The target is a WXG100 family type VII secretion target from Blautia, possibly a single domain of that protein.

Target sequence: MCDRQEIQYNFQQALTQADKLDDVADCLRRISENSMEESMKTLTSAWNGESAIVFLEKEDLLKNNIKDTAVNIRYIADTLRHLARNVYNAEMEALGNRKGREKISGDL

Starting minibinder sequence: SPAIRRAKRAIRELIEIVDELMEVSAELEEMVEEMERLAEALRGNASDRERVEELRRILEEYIEQNADFRDLREDLEAKLRELEEEERR

The two are predicted to dock like this:
Amino acid sequence: MCDRQEIQYNFQQALTQADKLDDVADCLRRISENSMEESMKTLTSAWNGESAIVFLEKEDLLKNNIKDTAVNIRYIADTLRHLARNVYNAEMEALGNRKGREKISGDL
Amino acid sequence: SPAIRRAKRAIRELIEIVDELMEVSAELEEMVEEMERLAEALRGNASDRERVEELRRILEEYIEQNADFRDLREDLEAKLRELEEEERR
Repeated sequence: MCDRQEIQYNFQQALTQADKLDDVADCLRRISENSMEESMKTLTSAWNGESAIVFLEKEDLLKNNIKDTAVNIRYIADTLRHLARNVYNAEMEALGNRKGREKISGDL
Repeated sequence: SPAIRRAKRAIRELIEIVDELMEVSAELEEMVEEMERLAEALRGNASDRERVEELRRILEEYIEQNADFRDLREDLEAKLRELEEEERR
């Protein structure tokens, strides 16, 4: 039972959310591919010993998990866009059918 | 020593990165709330609503990593203190 303005608002809000998710995915990719990689390289060159090795292995696992999260969040954003478009199209079609029936009824 | 100084700088940079990851988690918590609202507002069929809720749960899995980020931050600070003591010798 949504009017046209409500259908359009809900669709726009879903697209805005998807864009924000893409921004987060971009941020996580930059962190994992650039920032963490640079700092870990410096630490590897400056720090020796068994404790450094264990620590750097933990950091590498975290970096890869963050990369995977960025991919997942981008998938979420794209999926949300497709779902929002499908709902928008269905509701606009239903609205058009309802208004057509009302017009025919009122002419008589 | 120059090696210790470089290691300390790298550890401080990693602490800043962990802080940024926790800020991203806070932003994602707000987005989870908006996803719940969108699931209610996008009242298509039950399948569409369930799909949005599944996407929301994936985001919540990331947010659950905050305890791991906090633990990592503590480990990094402990390593920084170790290097500062070694430098004072």

All structures and binding outcomes here are computational predictions, and none comes from an assay.

The first design makes the substitutions R6M and L28E, both in the binder's first helix. This variant's predicted affinity for the target decreases sharply. In the starting design, R6 only grazes target T42, S45 and A46, while binder L28 rests against target V24 and I73. The variant cannot be placed reliably on the target, so its contacts are unknown. A charged glutamate facing hydrophobic residues is a plausible cause, though R6M may contribute. The starting design remains the running best.

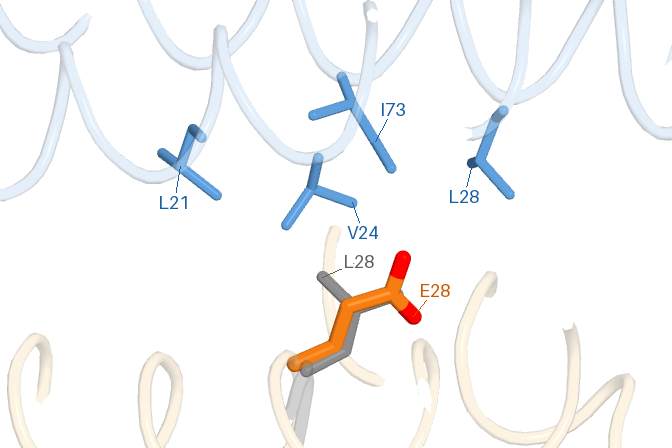
L28E is shown with target L21, V24, L28 and I73, with the old side chain gray, the new one orange and the target's residues blue. Only one of the repeated predictions is pictured each time, with dashes for its possible hydrogen bonds; the text follows the consensus of the predictions, so the two can differ.

For the variant with L72Y and L83F, both in the second helix, the predicted strength of binding grows. Binder L72 touches target F55 and E59, and the larger tyrosine keeps those contacts while extending to K58 and L62. Binder L83 has no steady partner, whereas phenylalanine reaches target W47. Both rings probably cover more nonpolar surface, although the credit cannot be divided between them. Both substitutions are carried forward in the new running best.

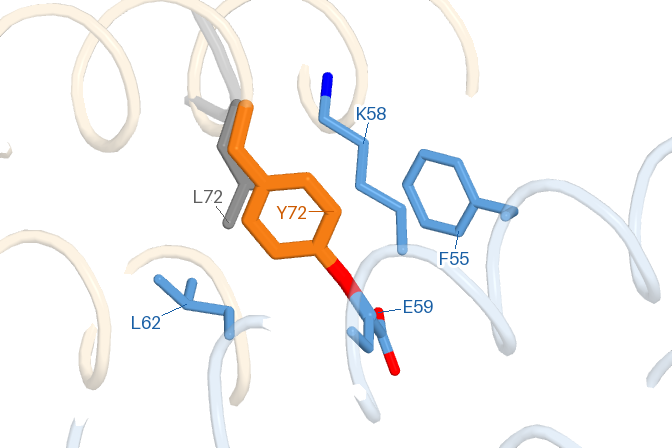
L72Y is shown with target F55, K58, E59 and L62.

The sequence containing D48L, early in the second helix, is predicted to bind the target more tightly. Aspartate and leucine both lie against target L83, so the partner stays the same while the chemistry changes. A leucine likely suits that greasy neighbor better than a carboxylate, which prefers water. Other contacts shift too, with binder M35 gaining target I76 and binder S47 gaining target L83. As the only substitution, D48L earns the credit and joins the running best.

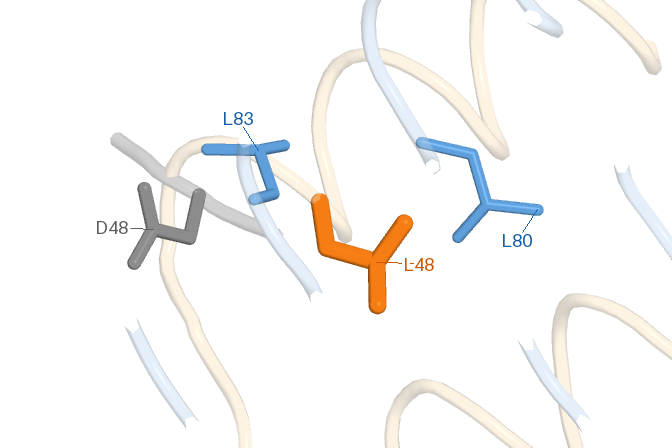
D48L is shown with target L80 and L83, with the old binder laid onto the new pose.

Summary for E27F with F69L: a large predicted setback. In the first helix, E27 only brushes target V24, and phenylalanine settles against both V24 and K20. In the second helix, F69 spans target L62 and I66, but leucine reaches only L62. Binder M31 also loses target V24, perhaps displaced by the new ring nearby. Either substitution could be responsible, and neither is kept.

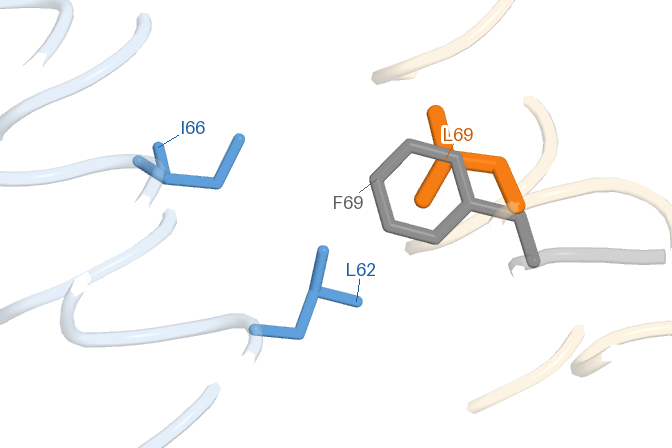
F69L is shown with target L62 and I66.

Under E20V and L21F, neighbors in the first helix, the predicted affinity of this binder moves steeply downward. E20 forms a salt bridge with target R30 and leans on I31, and valine retains only I31. Binder L21 meets target I31 and I66, to which phenylalanine adds target L28 and M36. The lost charge pair may be costly, or the ring may crowd a space that leucine already fills. The running best is unchanged.

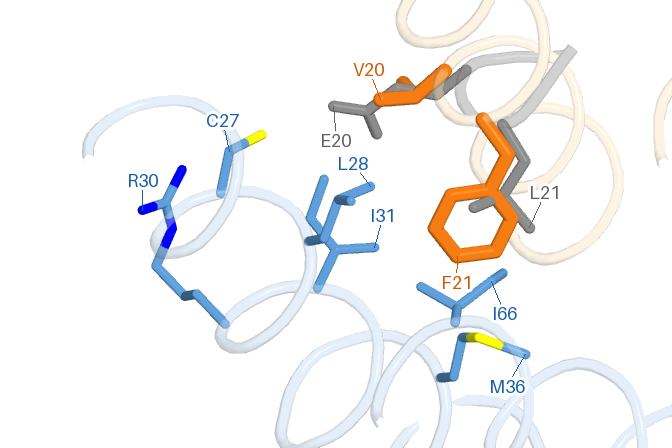
L21F and E20V are shown with target C27, L28, R30, I31, M36 and I66.

With Q65W and K79Y in the second helix, the variant's computed affinity for the target decreases greatly. Q65 touches target N65, and tryptophan adds I66. K79 lies along target W47, and tyrosine adds S51 and F55. Although binder M35 loses target I76, these contacts do not readily explain so large a drop. Touching more of the target does not guarantee a better fit, and both substitutions are discarded.

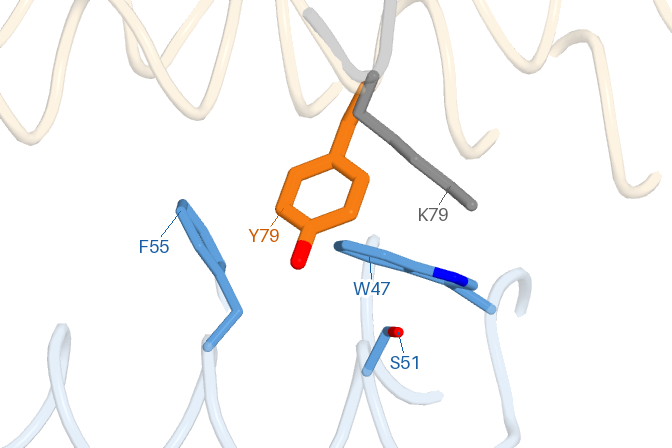
K79Y is shown with target W47, S51 and F55.

For the variant with D68E and F69R, also in the second helix, the predicted strength of binding persists at about the same level. D68 has only glancing contact with target K58 and L62, and glutamate has no steady partner. Arginine at 69 keeps target L62, perhaps through the nonpolar stem of its side chain, but gives up I66. Losing I66 is therefore unlikely to be the whole reason for the earlier drop with E27F and F69L. The running best stays as it is.

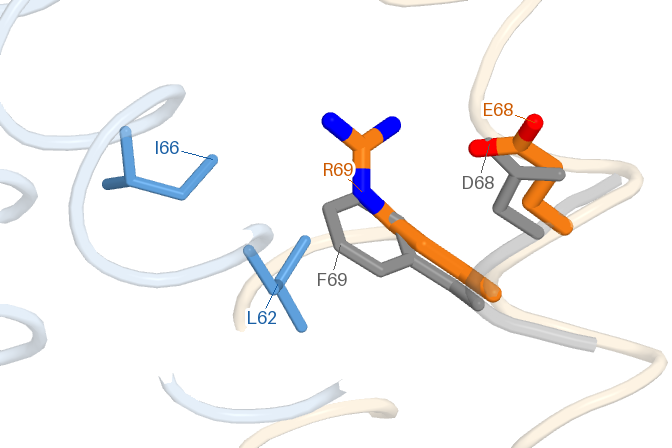
F69R and D68E are shown with target L62 and I66.

The sequence containing L28T and F69H is predicted to bind the target far more loosely. Binder L28 reaches target I73, while the shorter, more polar threonine merely skims V24. Histidine at 69 holds target L62 and loses I66, just as the tolerated arginine does. That comparison casts suspicion on position 28, though histidine may carry its own cost. Neither substitution is carried forward.

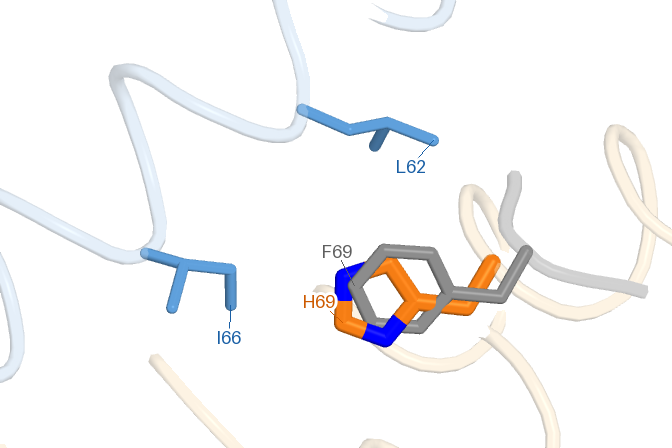
F69H is shown with target L62 and I66.

Summary for I58W with L76F, both in the second helix: a major setback in predicted binding. I58 sits against target N72, and tryptophan meets I76 instead. At binder position 76, leucine and phenylalanine both contact target F55. Meanwhile binder Y72 loses target F55 and binder Y62 loses target I66. The added bulk may disturb how this helix lies on the target, and the running best keeps its smaller side chains.

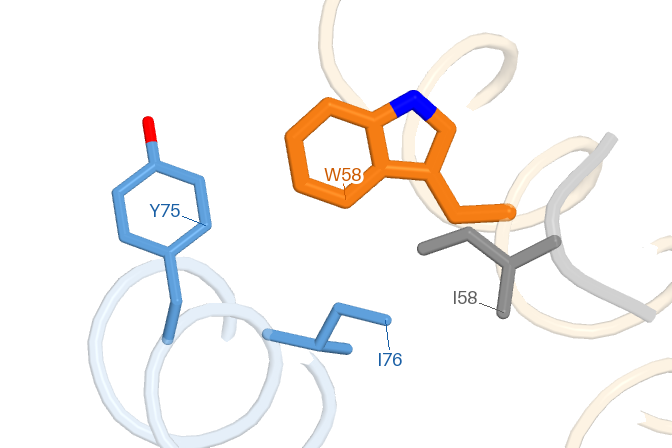
I58W is shown with target Y75 and I76, with the old binder laid onto the new pose.

Under L28I and S47L, the computed affinity of this binder moves downward. Isoleucine at 28 contacts target V24 in place of I73. At the start of the second helix, S47 touches target L83, but leucine finds no steady partner. Isoleucine is as hydrophobic as leucine but branches closer to the backbone, so shape may matter at 28 as well as polarity. The two effects cannot be separated, and both substitutions are dropped.

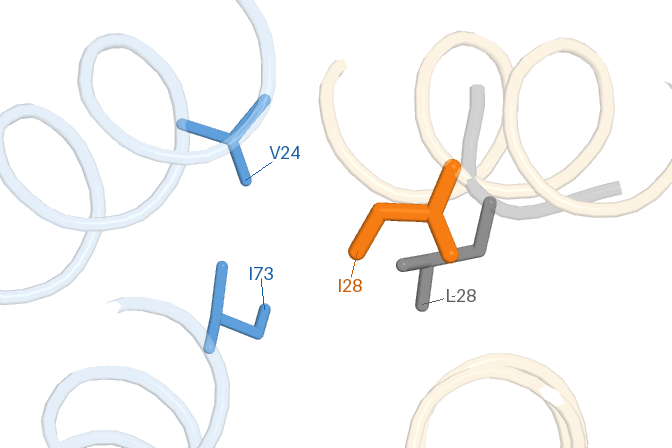
L28I is shown with target V24 and I73.

With A41Y and Y72K, the variant's predicted affinity for the target decreases markedly. Near the end of the first helix, A41 scarcely meets target N10, while tyrosine hydrogen bonds to N10 and E91. Binder Y72 covers target F55, K58, E59 and L62 and hydrogen bonds to the backbone of F55. Lysine trades all of this for a salt bridge with E59. Exposed polar pairs compete with water and probably cannot repay the lost nonpolar cover. The running best stands.

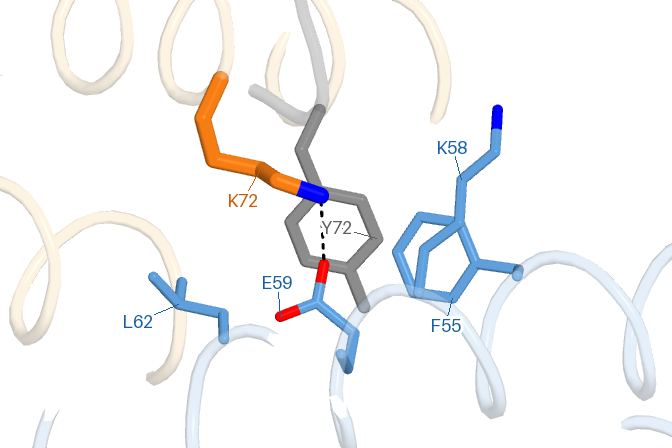
Y72K is shown with target F55, K58, E59 and L62.

For the variant with E34D and L42K, the modelled strength of binding shrinks considerably. In the first helix, glutamate and aspartate at 34 both touch target Q17. In the loop between the helices, L42 rests on target V87, whereas lysine meets N10 and forms a salt bridge with E91. Binder L38 also loses target Q13 and Q17. Exchanging a hydrophobic contact for a charge pair again seems a poor trade, though the shorter acid may share the blame. Neither is retained.

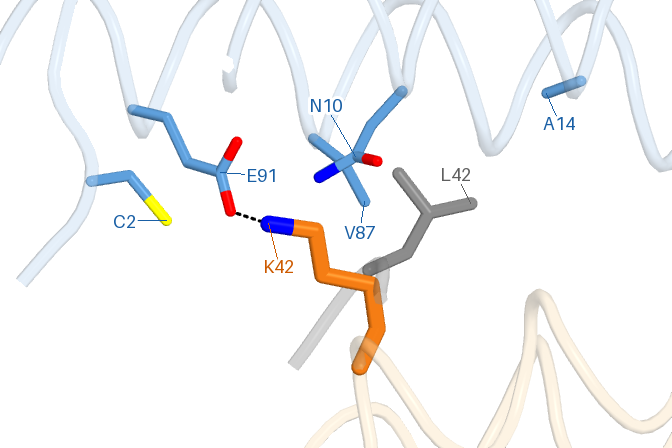
L42K is shown with target C2, N10, A14, V87 and E91.

The sequence containing R6I and F83K is expected to bind the target more loosely. Position 6 stays at the margin, with arginine grazing target A46 and isoleucine grazing T42. Binder F83 lies against target W47, while lysine only brushes A46. Losing the contact between aromatic rings is the likelier cause, which fits the earlier gain in the design that introduces F83. The running best does not change.

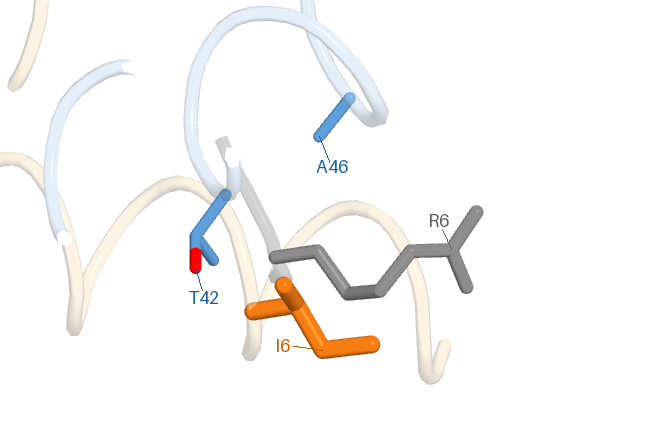
R6I is shown with target T42 and A46.

Summary for R43I with Y72I: a roughly neutral change in predicted binding. In the loop, R43 has faint contact with target M1 and C2, and isoleucine has no steady partner. Isoleucine at 72 keeps target F55, K58 and L62 but loses E59 and the backbone hydrogen bond. Set beside the lysine design, this suggests that nonpolar coverage matters more here than the ring or its hydroxyl. The running best keeps R43 and Y72.

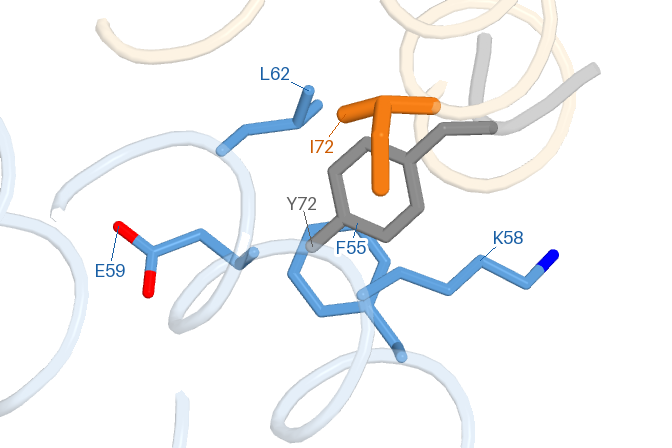
Y72I is shown with target F55, K58, E59 and L62.

Under R43N and S47W, the predicted affinity of this binder moves downward. Asparagine gives up the faint contacts of R43 with target M1 and C2. Tryptophan at 47 touches target L83, as serine does, while binder L42 loses target V87 and binder M35 loses target I76. Both designs that enlarge position 47 fare worse, so bulk beside the loop may be unwelcome, although neither tests it alone. These substitutions are set aside.

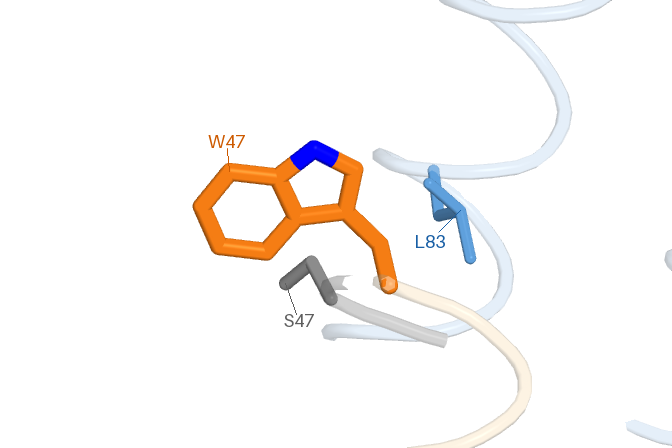
S47W is shown with target L83.

With Q65H and L76F, the variant's computed affinity for the target decreases steeply. Histidine loses the contact that Q65 makes with target N65, and phenylalanine at 76 again meets only F55, as leucine does. L76F and replacement of Q65 have each now appeared in two large losses, always with another substitution. Both positions are suspect, but the contacts do not settle which matters more. The running best keeps Q65 and L76.

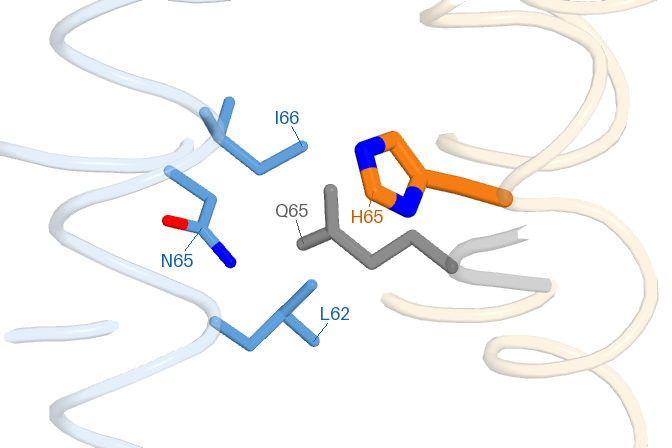
Q65H is shown with target L62, N65 and I66.

For the variant with I17V and L55R, the predicted strength of binding shrinks drastically. In the first helix, I17 touches target S35, while valine meets I31 and M36. In the second helix, L55 contacts target L21 and I76. Arginine keeps I76 and hydrogen bonds to T79, but leaves L21, and binder L38 loses target Q13 and A14. A charge among these hydrophobic residues plausibly costs more than the hydrogen bond returns. Neither substitution is kept.

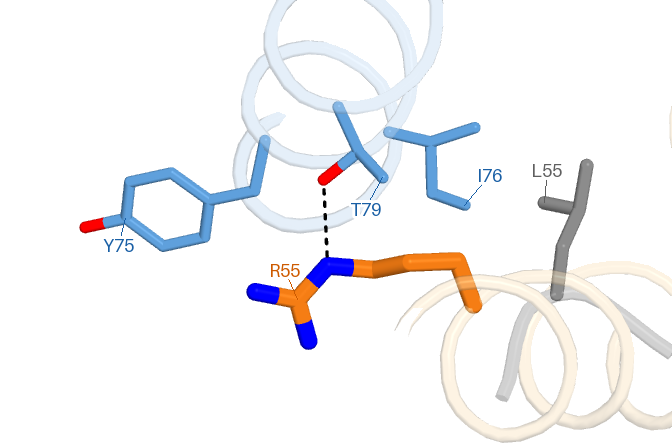
L55R is shown with target Y75, I76 and T79, with the old binder laid onto the new pose.

The sequence containing M31I and E34N, both in the first helix, is predicted to bind the target more tightly. M31 touches target K20, L21 and V24, and isoleucine keeps K20 and L21. E34 lies against target Q17, and asparagine adds a hydrogen bond to it. The neutral amide can both donate and accept hydrogen bonds, which may suit glutamine better than either acid tried here, and the less flexible isoleucine may also help. Both substitutions enter the running best, with the credit unresolved.

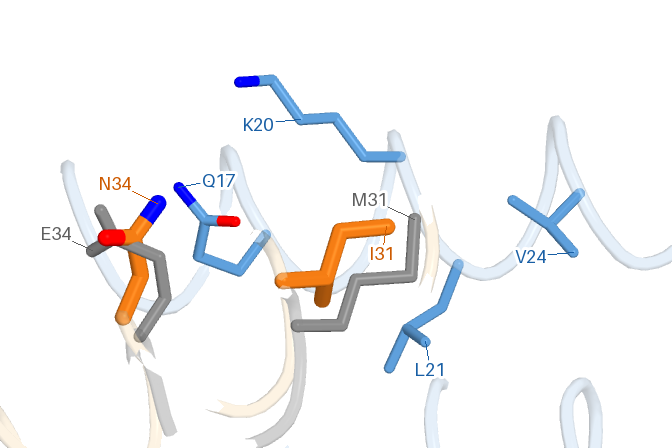
M31I and E34N are shown with target Q17, K20, L21 and V24.

This design is the best overall. It carries M31I, E34N, D48L, L72Y and L83F, and it is predicted to bind far better than the start, with a confidently modelled interface.

Final sequence: SPAIRRAKRAIRELIEIVDELMEVSAELEEIVENMERLAEALRGNASLRERVEELRRILEEYIEQNADFRDYREDLEAKLREFEEEERR

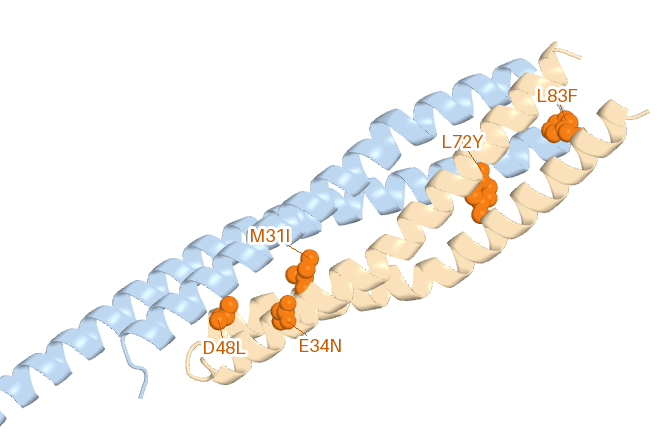
The whole final complex is shown with the target pale blue, the binder pale orange and the side chains that differ from the start as orange spheres.

For this target, the predictions favor two helices lined with well-fitted hydrophobic side chains. On the binder, that means leucine at 21 against target I31 and I66, at 28 against I73, at 42 against V87, at 55 against L21 and I76, and at 76 against F55. Binder I31 beside target K20 and L21, and I58 beside target I73 and I76, extend this surface. The clearest single lesson is leucine in place of aspartate at 48, near target L83. The predictions also favor a large nonpolar side chain at binder 72, tyrosine or isoleucine, over target F55, K58 and L62, and phenylalanine at 83 against target W47.

Polar residues appear most useful where they have a matched partner, as with binder N34 and target Q17, binder E20 and target R30, and binder D75 and target K58. Binder positions 43, 68 and 69 tolerate some change. Since most substitutions come in pairs, the warnings are tentative. The predictions disfavor charge at binder 28, 42, 55, 72 and 83, extra bulk at 21, 47, 58, 65, 76 and 79, and giving up a hydrophobic contact to gain a salt bridge.